Designing a minibinder against an Actinomycetes DUF4259 protein

A histidine projects from a helix at the binding site of this target, a DUF4259 domain-containing protein from Actinomycetes. The site also holds arginines, leucines and small residues such as alanine and glycine, which a 73-residue minibinder faces with its second and third helices.

Target sequence: MRKWPASDSDEIPTPELVAAWAALDTVASERVPLWAAHWLARGHDGEALRTLAGLNEADPREVNDILRAALANCDVTVPDSPGAAAHVAFIAFARLLADDRVTERWVLDRVGEVVSDSCYADSVLDLPLGQILALDDEWGTDWGRPEQELAIEIQDACKDQLAMSHTSA

Starting binder sequence: SYELERLIAEFEELAEEAAEAVKDSPLDQEVLEWAEDQFEEVKSLHAHGEMTEEEAEKDIQILVHTLKLRIAQ

A model of the two together, with the target as the first chain:
């Protein structure tokens, strides 16, 4: 279960991130029309996007039927594999960490959600941030490394993720 | 037409109510500002014959619905 953006948050995910969730078949359809209204307000446009912003959240089938066209109105294509989807999401997480908007614990939690949503796909686990999933077992334990050392590993994986080309490794 | 005039009046009333309701919410204000700009564009296009009455009604109906769902939360 994805825990970000929180249901009571005013955070609006980017169209790119929503496209990654669509590729993983995990979009919170009831929230998408709200996000689409904000994408329009921020300068995106298109017939599908306008229609999406006006849809009733109680009907997820209508949202899902038009979502890809609405994302195309934002110049965003839904990734065609779990690895491509995870790459988009991991880039977004790594940028937030680099901007000091989130913590290393937060990044680890979000990576776990993406890996789980991909059903532990090898193409996701092979990505730099996919490889740090095991740190979740170590975090906060008496037998493990101090949290500061684990945070450095997460920081390094984020740097590797940002340096990586968009193509699958 | 009667339906277009009704939708225009409904949007204007809704936007006035929304402006007070969202005055302290920058995120909700951005949606309201977009909707108001689109509303004026639709009226202009229709007045200049660049949009049919049915197209204008559809567009304004979407704007009304969008405001109700986003601002009423």
């Amino acid at each position: 279960m994805r825990k970000w953006p929180a249901s009571d948050s005013d955070e609006i995910p980017t169209p790119e991130l929503v496209a990654a969730w669509a590729a993983l078949d995990t979009v919170a359809s009831e929230r998408v029309p709200l996000w689409a209204a904000h994408w329009l307000a921020r300068g995106h446009d298109g017939e599908a996007l306008r229609t999406l912003a006006g849809l009733n959240e109680a009907d997820p089938r209508e949202v899902n039927d038009i979502l890809r066209a609405a994302l195309a109105n934002c110049d965003v294509t839904v990734p065609d594999s779990p690895g491509a989807a995870a790459h988009v999401a991991f880039i977004a997480f790594a940028r937030l960490l680099a901007d000091d908007r989130v913590t290393e614990r937060w990044v680890l939690d979000r990576v776990g959600e993406v890996v789980s949503d991909s059903c532990y796909a090898d193409s996701v686990l092979d990505l730099p941030l996919g490889q740090i999933l095991a740190l979740d077992d170590e975090w906060g334990t008496d037998w493990g490394r101090p949290e500061q050392e684990l945070a450095i590993e997460i920081q390094d994986a984020c740097k590797d993720q940002l340096a990586m080309s968009h193509t699958s490794a | 037409s009667y339906e277009l005039e009704r939708l225009i009046a409904e949007f204007e009333e809704l936007a006035e109510e929304a402006a007070e309701a969202v005055k302290d919410s920058p995120l909700d204000q951005e949606v309201l500002e977009w909707a108001e700009d689109q509303f004026e564009e639709v009226k202009s296009l229709h007045a200049h014959g660049e949009m049919t009455e049915e197209e204008a009604e559809k567009d304004i109906q979407i704007l009304v619905h969008t405001l109700k769902l986003r601002i009423a939360q």

All structures and effects described here come from computation, not from experiment. Each round makes substitutions in the binder and compares the variant with the reference, the best design up to that point.

1. Problem: Binder W34 rests against target L40 and A41, while binder L69 only grazes the target stretch from G54 to E57. What does W34I/L69Y do? Solution: The pair is predicted to diminish binding, and the variant cannot be placed reliably on the target. Losing the broad tryptophan ring may cost nonpolar contact, but the tyrosine could also be responsible.

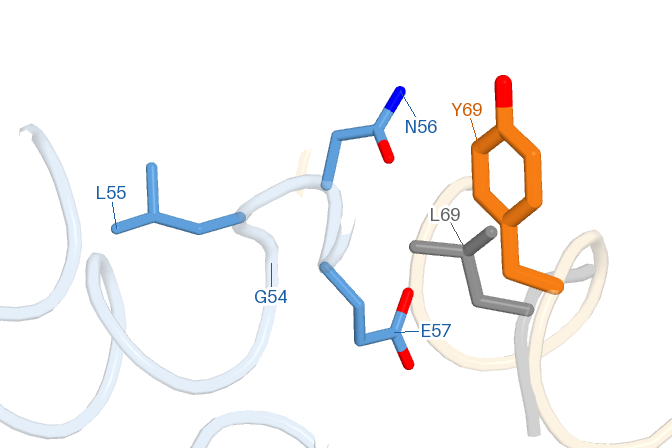
L69Y beside target G54, L55, N56 and E57, with the variant laid onto the earlier design's pose and the old side chain in gray, the new one in orange and target residues in blue. The close-ups each come from a single predicted structure, whose polar contacts are dashed; some don't hold up in repeat predictions, and the text doesn't count them.

2. Problem: Binder K58 just reaches target E47. How does K58R compare? Solution: Predicted binding is essentially unchanged, so the reference stays. The arginine forms a salt bridge with target E47, while binder R70 loses its bridge to target E57. One charge pair may simply offset the other.

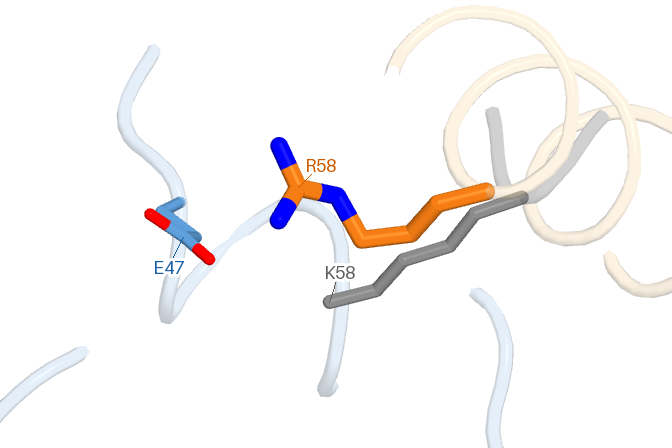
K58R shown with target E47.

3. Problem: Binder L27, on the second helix, lies against target loop residue D10. What follows from L27V? Solution: The substitution is computed to be unfavorable. No dependable bound arrangement emerges, so any explanation is tentative: valine has less reach than leucine, and its branching near the backbone suits a helix less well.

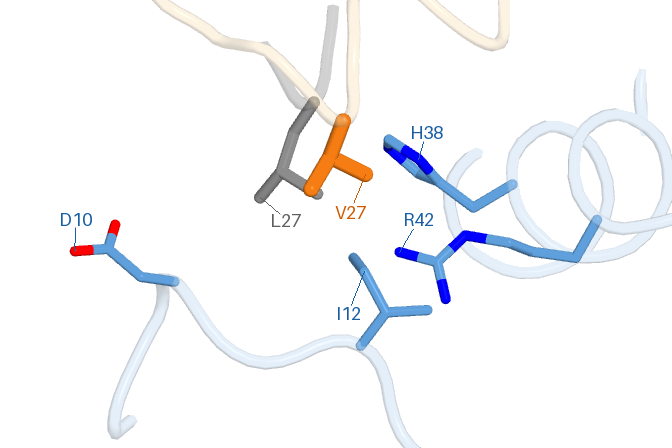
L27V with target D10, I12, H38 and R42.

4. Problem: Binder V31 nestles against target A37 and the histidine, H38. What is the effect of V31S? Solution: Serine is predicted to diminish binding, and the binder's placement becomes uncertain. A small polar side chain is probably a poor cover for the alanine methyl group and the histidine ring.

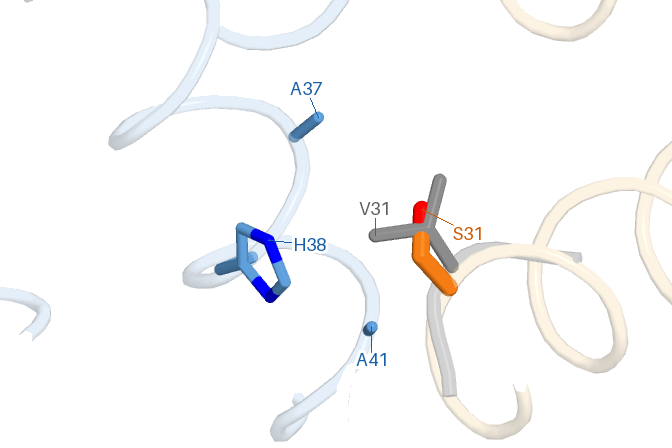
V31S, laid onto the earlier design's pose, with target A37, H38 and A41.

5. Problem: Binder T66, on the third helix, makes only glancing contact with target A37, A53 and G54. What happens with T66I? Solution: It is predicted to boost binding greatly, and the variant becomes the reference. Isoleucine settles against target A53, and binder W34 gains contact with target R50. Exchanging a hydroxyl for a larger hydrocarbon group probably fills the space above these small target residues.

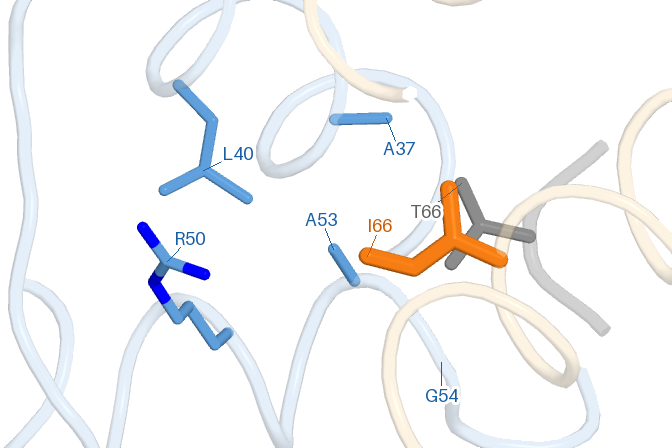
T66I among target A37, L40, R50, A53 and G54.

6. Problem: Binder L69 now sits against target G54. How does L69N fare? Solution: The change is computed to be favorable and is carried forward. Asparagine hydrogen-bonds to the backbone of target A53 and L55. Where this target helix gives way to a loop, exposed backbone groups likely suit an amide better than a leucine.

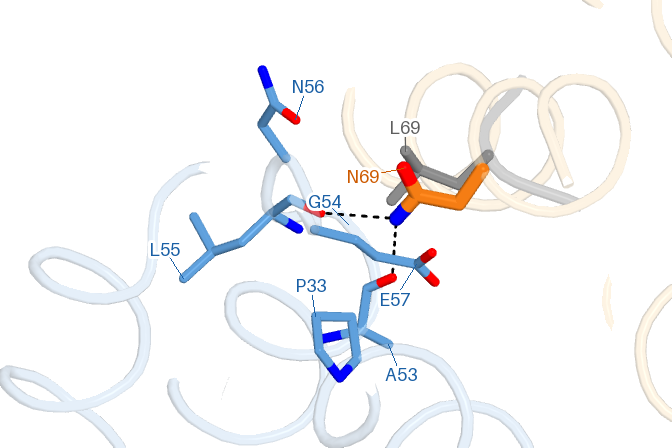
L69N with target P33 and the stretch from A53 to E57.

7. Problem: Binder L27 contacts target D10. Binder E30 lies against target H38 and A41, hydrogen-bonds to that histidine and forms a salt bridge with target R42. What does L27F/E30D change? Solution: Computed binding stays about level, and neither substitution is kept. The shorter aspartate only brushes target A41, but binder F27 leans on target H38 and hydrogen-bonds to it through its own backbone. Binder D28 also bonds to the histidine, so the gains may balance the losses.

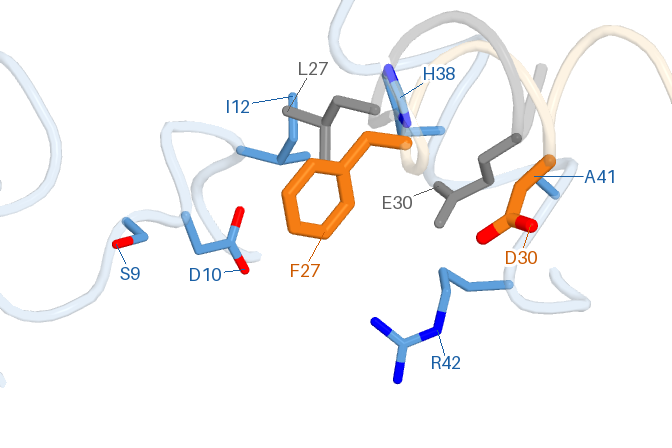
L27F/E30D with target S9, D10, I12, H38, A41 and R42.

8. Problem: Binder E30 engages target H38, A41 and R42, and binder Q38 hydrogen-bonds to target R50. What comes of E30Q/Q38Y? Solution: The pair is computed to be neutral, leaving the reference in place. Glutamine retains only a light touch on target A41, while tyrosine lies against target R50. Either the original polar contacts contribute little, or the ring makes up for them.

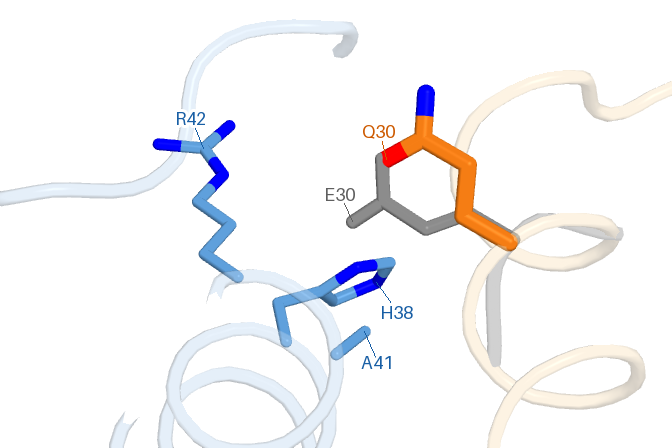
E30Q beside target H38, A41 and R42.

9. Problem: Binder Q38 bonds to target R50, and binder H65 covers target G54. How does the design respond to Q38W/H65Y? Solution: Binding is predicted to diminish sharply. The modelled complex is too uncertain to show new contacts. Either larger ring might crowd the interface, but their effects cannot be separated.

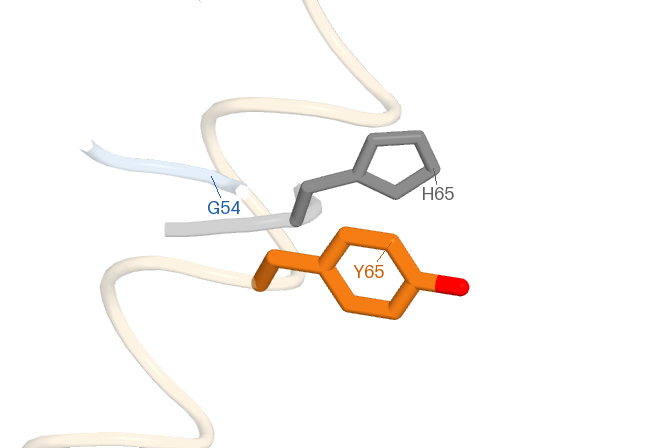
H65Y shown with target G54.

10. Problem: With binder H65 still resting on target G54, what does H65N do? Solution: It makes no appreciable difference to predicted binding and is not adopted in this round. Asparagine keeps the glycine contact, suggesting that a ring is unnecessary here. Elsewhere, binder E30 loses its hydrogen bond to target H38.

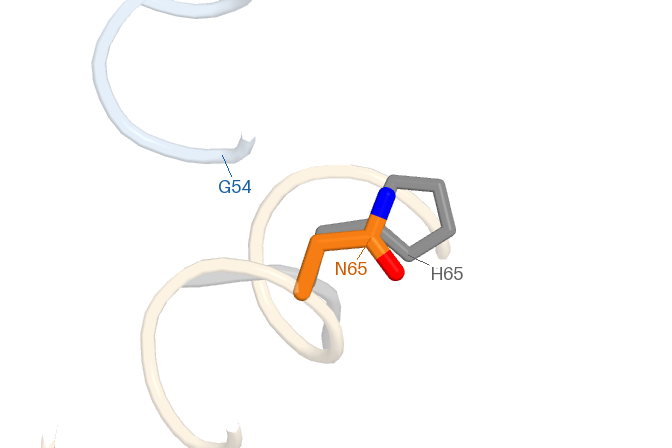
H65N beside target G54.

11. Problem: Binder S25 lies in a loop and has no consistent contact with the target. Does S25N matter? Solution: The substitution is computed to be neutral, so serine stays. Asparagine finds no steady partner either, which may explain the result, although binder W34 gains a hydrogen bond to the backbone of target L40.

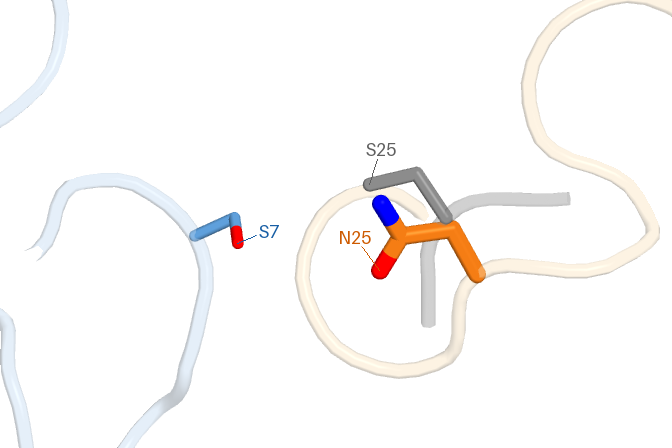
S25N shown with target S7.

12. Problem: Binder L27 meets target D10, and the binder's terminal Q73 skims target L34. What is the result of L27E/Q73L? Solution: Together they are computed to be unfavorable. Glutamate scarcely reaches target H38, and the new leucine has no lasting contact. Binder E30 also loses its hydrogen bond to target H38 and its packing against target A41. Repulsion between the new glutamate and target D10 is plausible, though the pairing leaves the cause open.

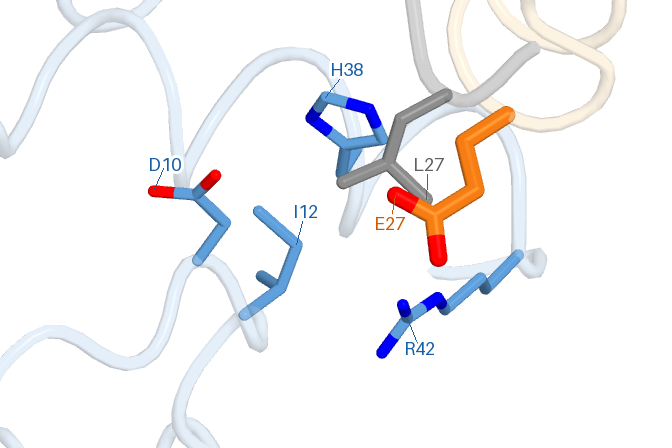
L27E with target D10, I12, H38 and R42.

13. Problem: Binder L27 contacts target D10, and one helical turn away V31 contacts target A37 and H38. How does L27Y/V31L perform? Solution: A large drop in binding is predicted. Leucine keeps valine's partners, but tyrosine only grazes target H38 and R42. Binder E30 loses its hydrogen bond to target H38 and its packing against target A41, and binder W34 no longer lies against target R50. The combined bulk may shift the second helix from its seat.

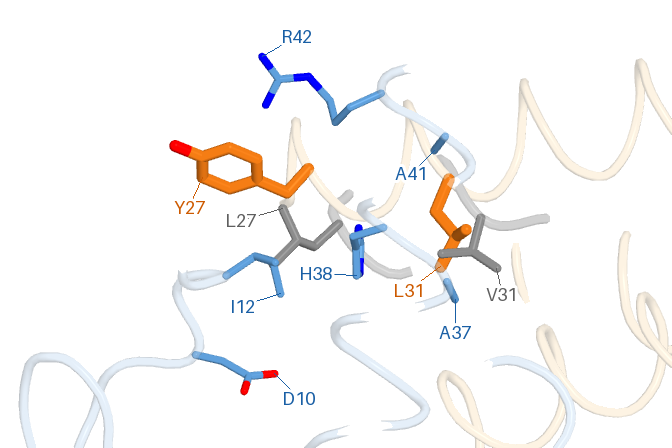
L27Y/V31L among target D10, I12, A37, H38, A41 and R42.

14. Problem: Binder E30 interacts with target H38, A41 and R42, while binder H65 lies over target G54. What does E30F/H65V bring? Solution: The combination is computed to be strongly unfavorable, with no trustworthy placement of the binder. Other variants give up the salt bridge to target R42 without a net penalty, so phenylalanine's bulk or valine's poor fit in a helix seems a likelier cause than the lost charge alone.

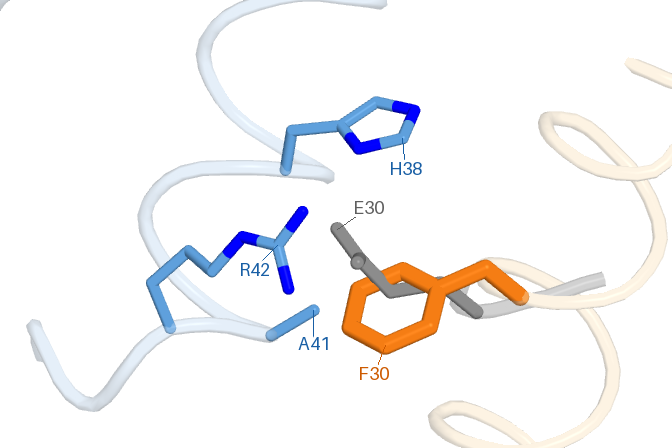
E30F with target H38, A41 and R42.

15. Problem: Binder H48, on the second helix, makes no steady target contact, and binder H65 touches target G54. What happens with H48A/H65N? Solution: The pair is predicted to boost binding, and both substitutions enter the reference. Alanine has no steady partner, while asparagine lies against target G54 and hydrogen-bonds to its backbone. Binder R70 trades its salt bridge with target E57 for hydrogen bonds to target H38 and the backbone of target L34. Binder E30 gives up its bond to that histidine and its packing against target A41. Since H65N alone is neutral, H48A appears to contribute, by itself or in combination, though the contacts do not show how.

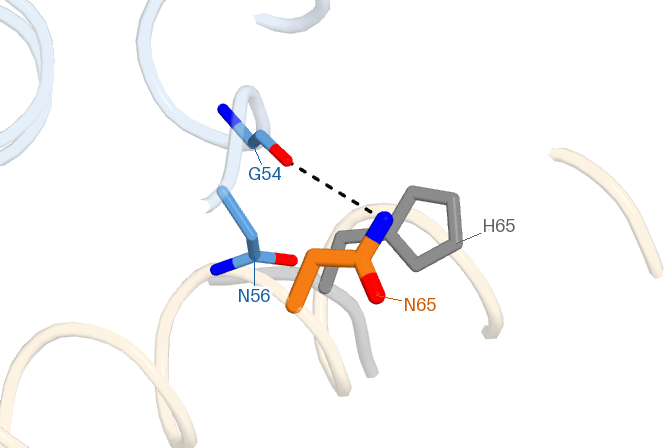
H65N with target G54 and N56.

16. Problem: Binder N65 hydrogen-bonds to the backbone of target G54, and binder N69 to that of target A53 and L55. Where does N65Y/N69L lead? Solution: It is predicted to diminish binding greatly. Tyrosine still covers target G54, but leucine only skims the target from G54 to E57, and neither keeps the backbone bonds. Binder R70 also loses its hydrogen bonds to target L34 and H38. The loss of this polar network probably explains the decline, in agreement with round 6.

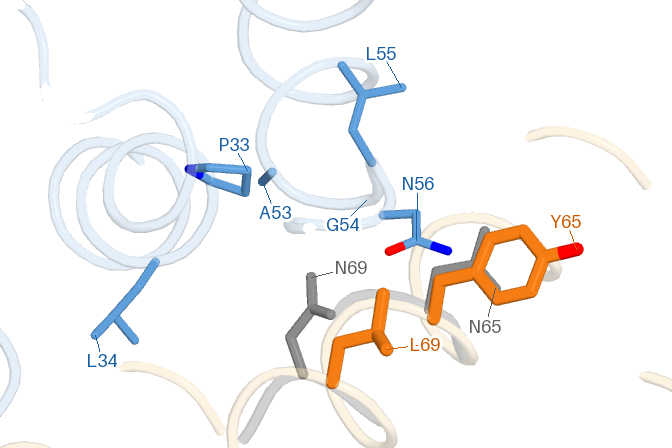
N65Y/N69L with target P33, L34, A53, G54, L55 and N56.

The best design overall comes from round 15 and carries H48A/H65N/T66I/L69N. It is predicted to bind far better than the start, and its interface is modelled with confidence.

Final binder sequence: SYELERLIAEFEELAEEAAEAVKDSPLDQEVLEWAEDQFEEVKSLHAAGEMTEEEAEKDIQILVNILKNRIAQ

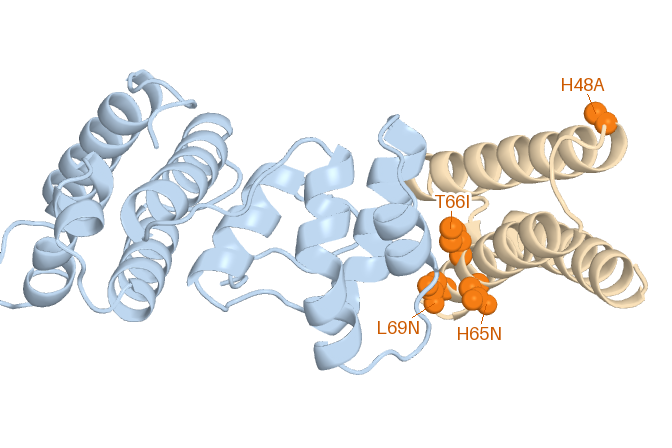
The whole final complex, with the target in pale blue, the binder in pale orange and the side chains that differ from the start as orange spheres.

What does this target want from a binder? On the binder's third helix, the predictions favor a nonpolar isoleucine at position 66 against target A53, flanked by compact amides at 65 and 69 that bond to the target backbone from A53 to L55. The evidence is clearest for I66 and N69, each tested alone. Nearby, binder I62 meets target R50, binder K58 pairs with target E47, and binder R70 reaches target L34 and H38.

On the second helix, the predictions favor keeping leucine at 27, valine at 31 against target A37 and H38, and probably tryptophan at 34 across target L40, A41 and R50. Binder E30 and Q38 supply polar partners for target R42 and R50, but tolerate some replacements in paired substitutions. The predictions argue against valine at 27 and serine at 31. With less certainty, because these changes come in pairs, they also argue against a negative charge at 27, added bulk at 27 and 31 together, phenylalanine at 30, and tyrosine or valine at 65.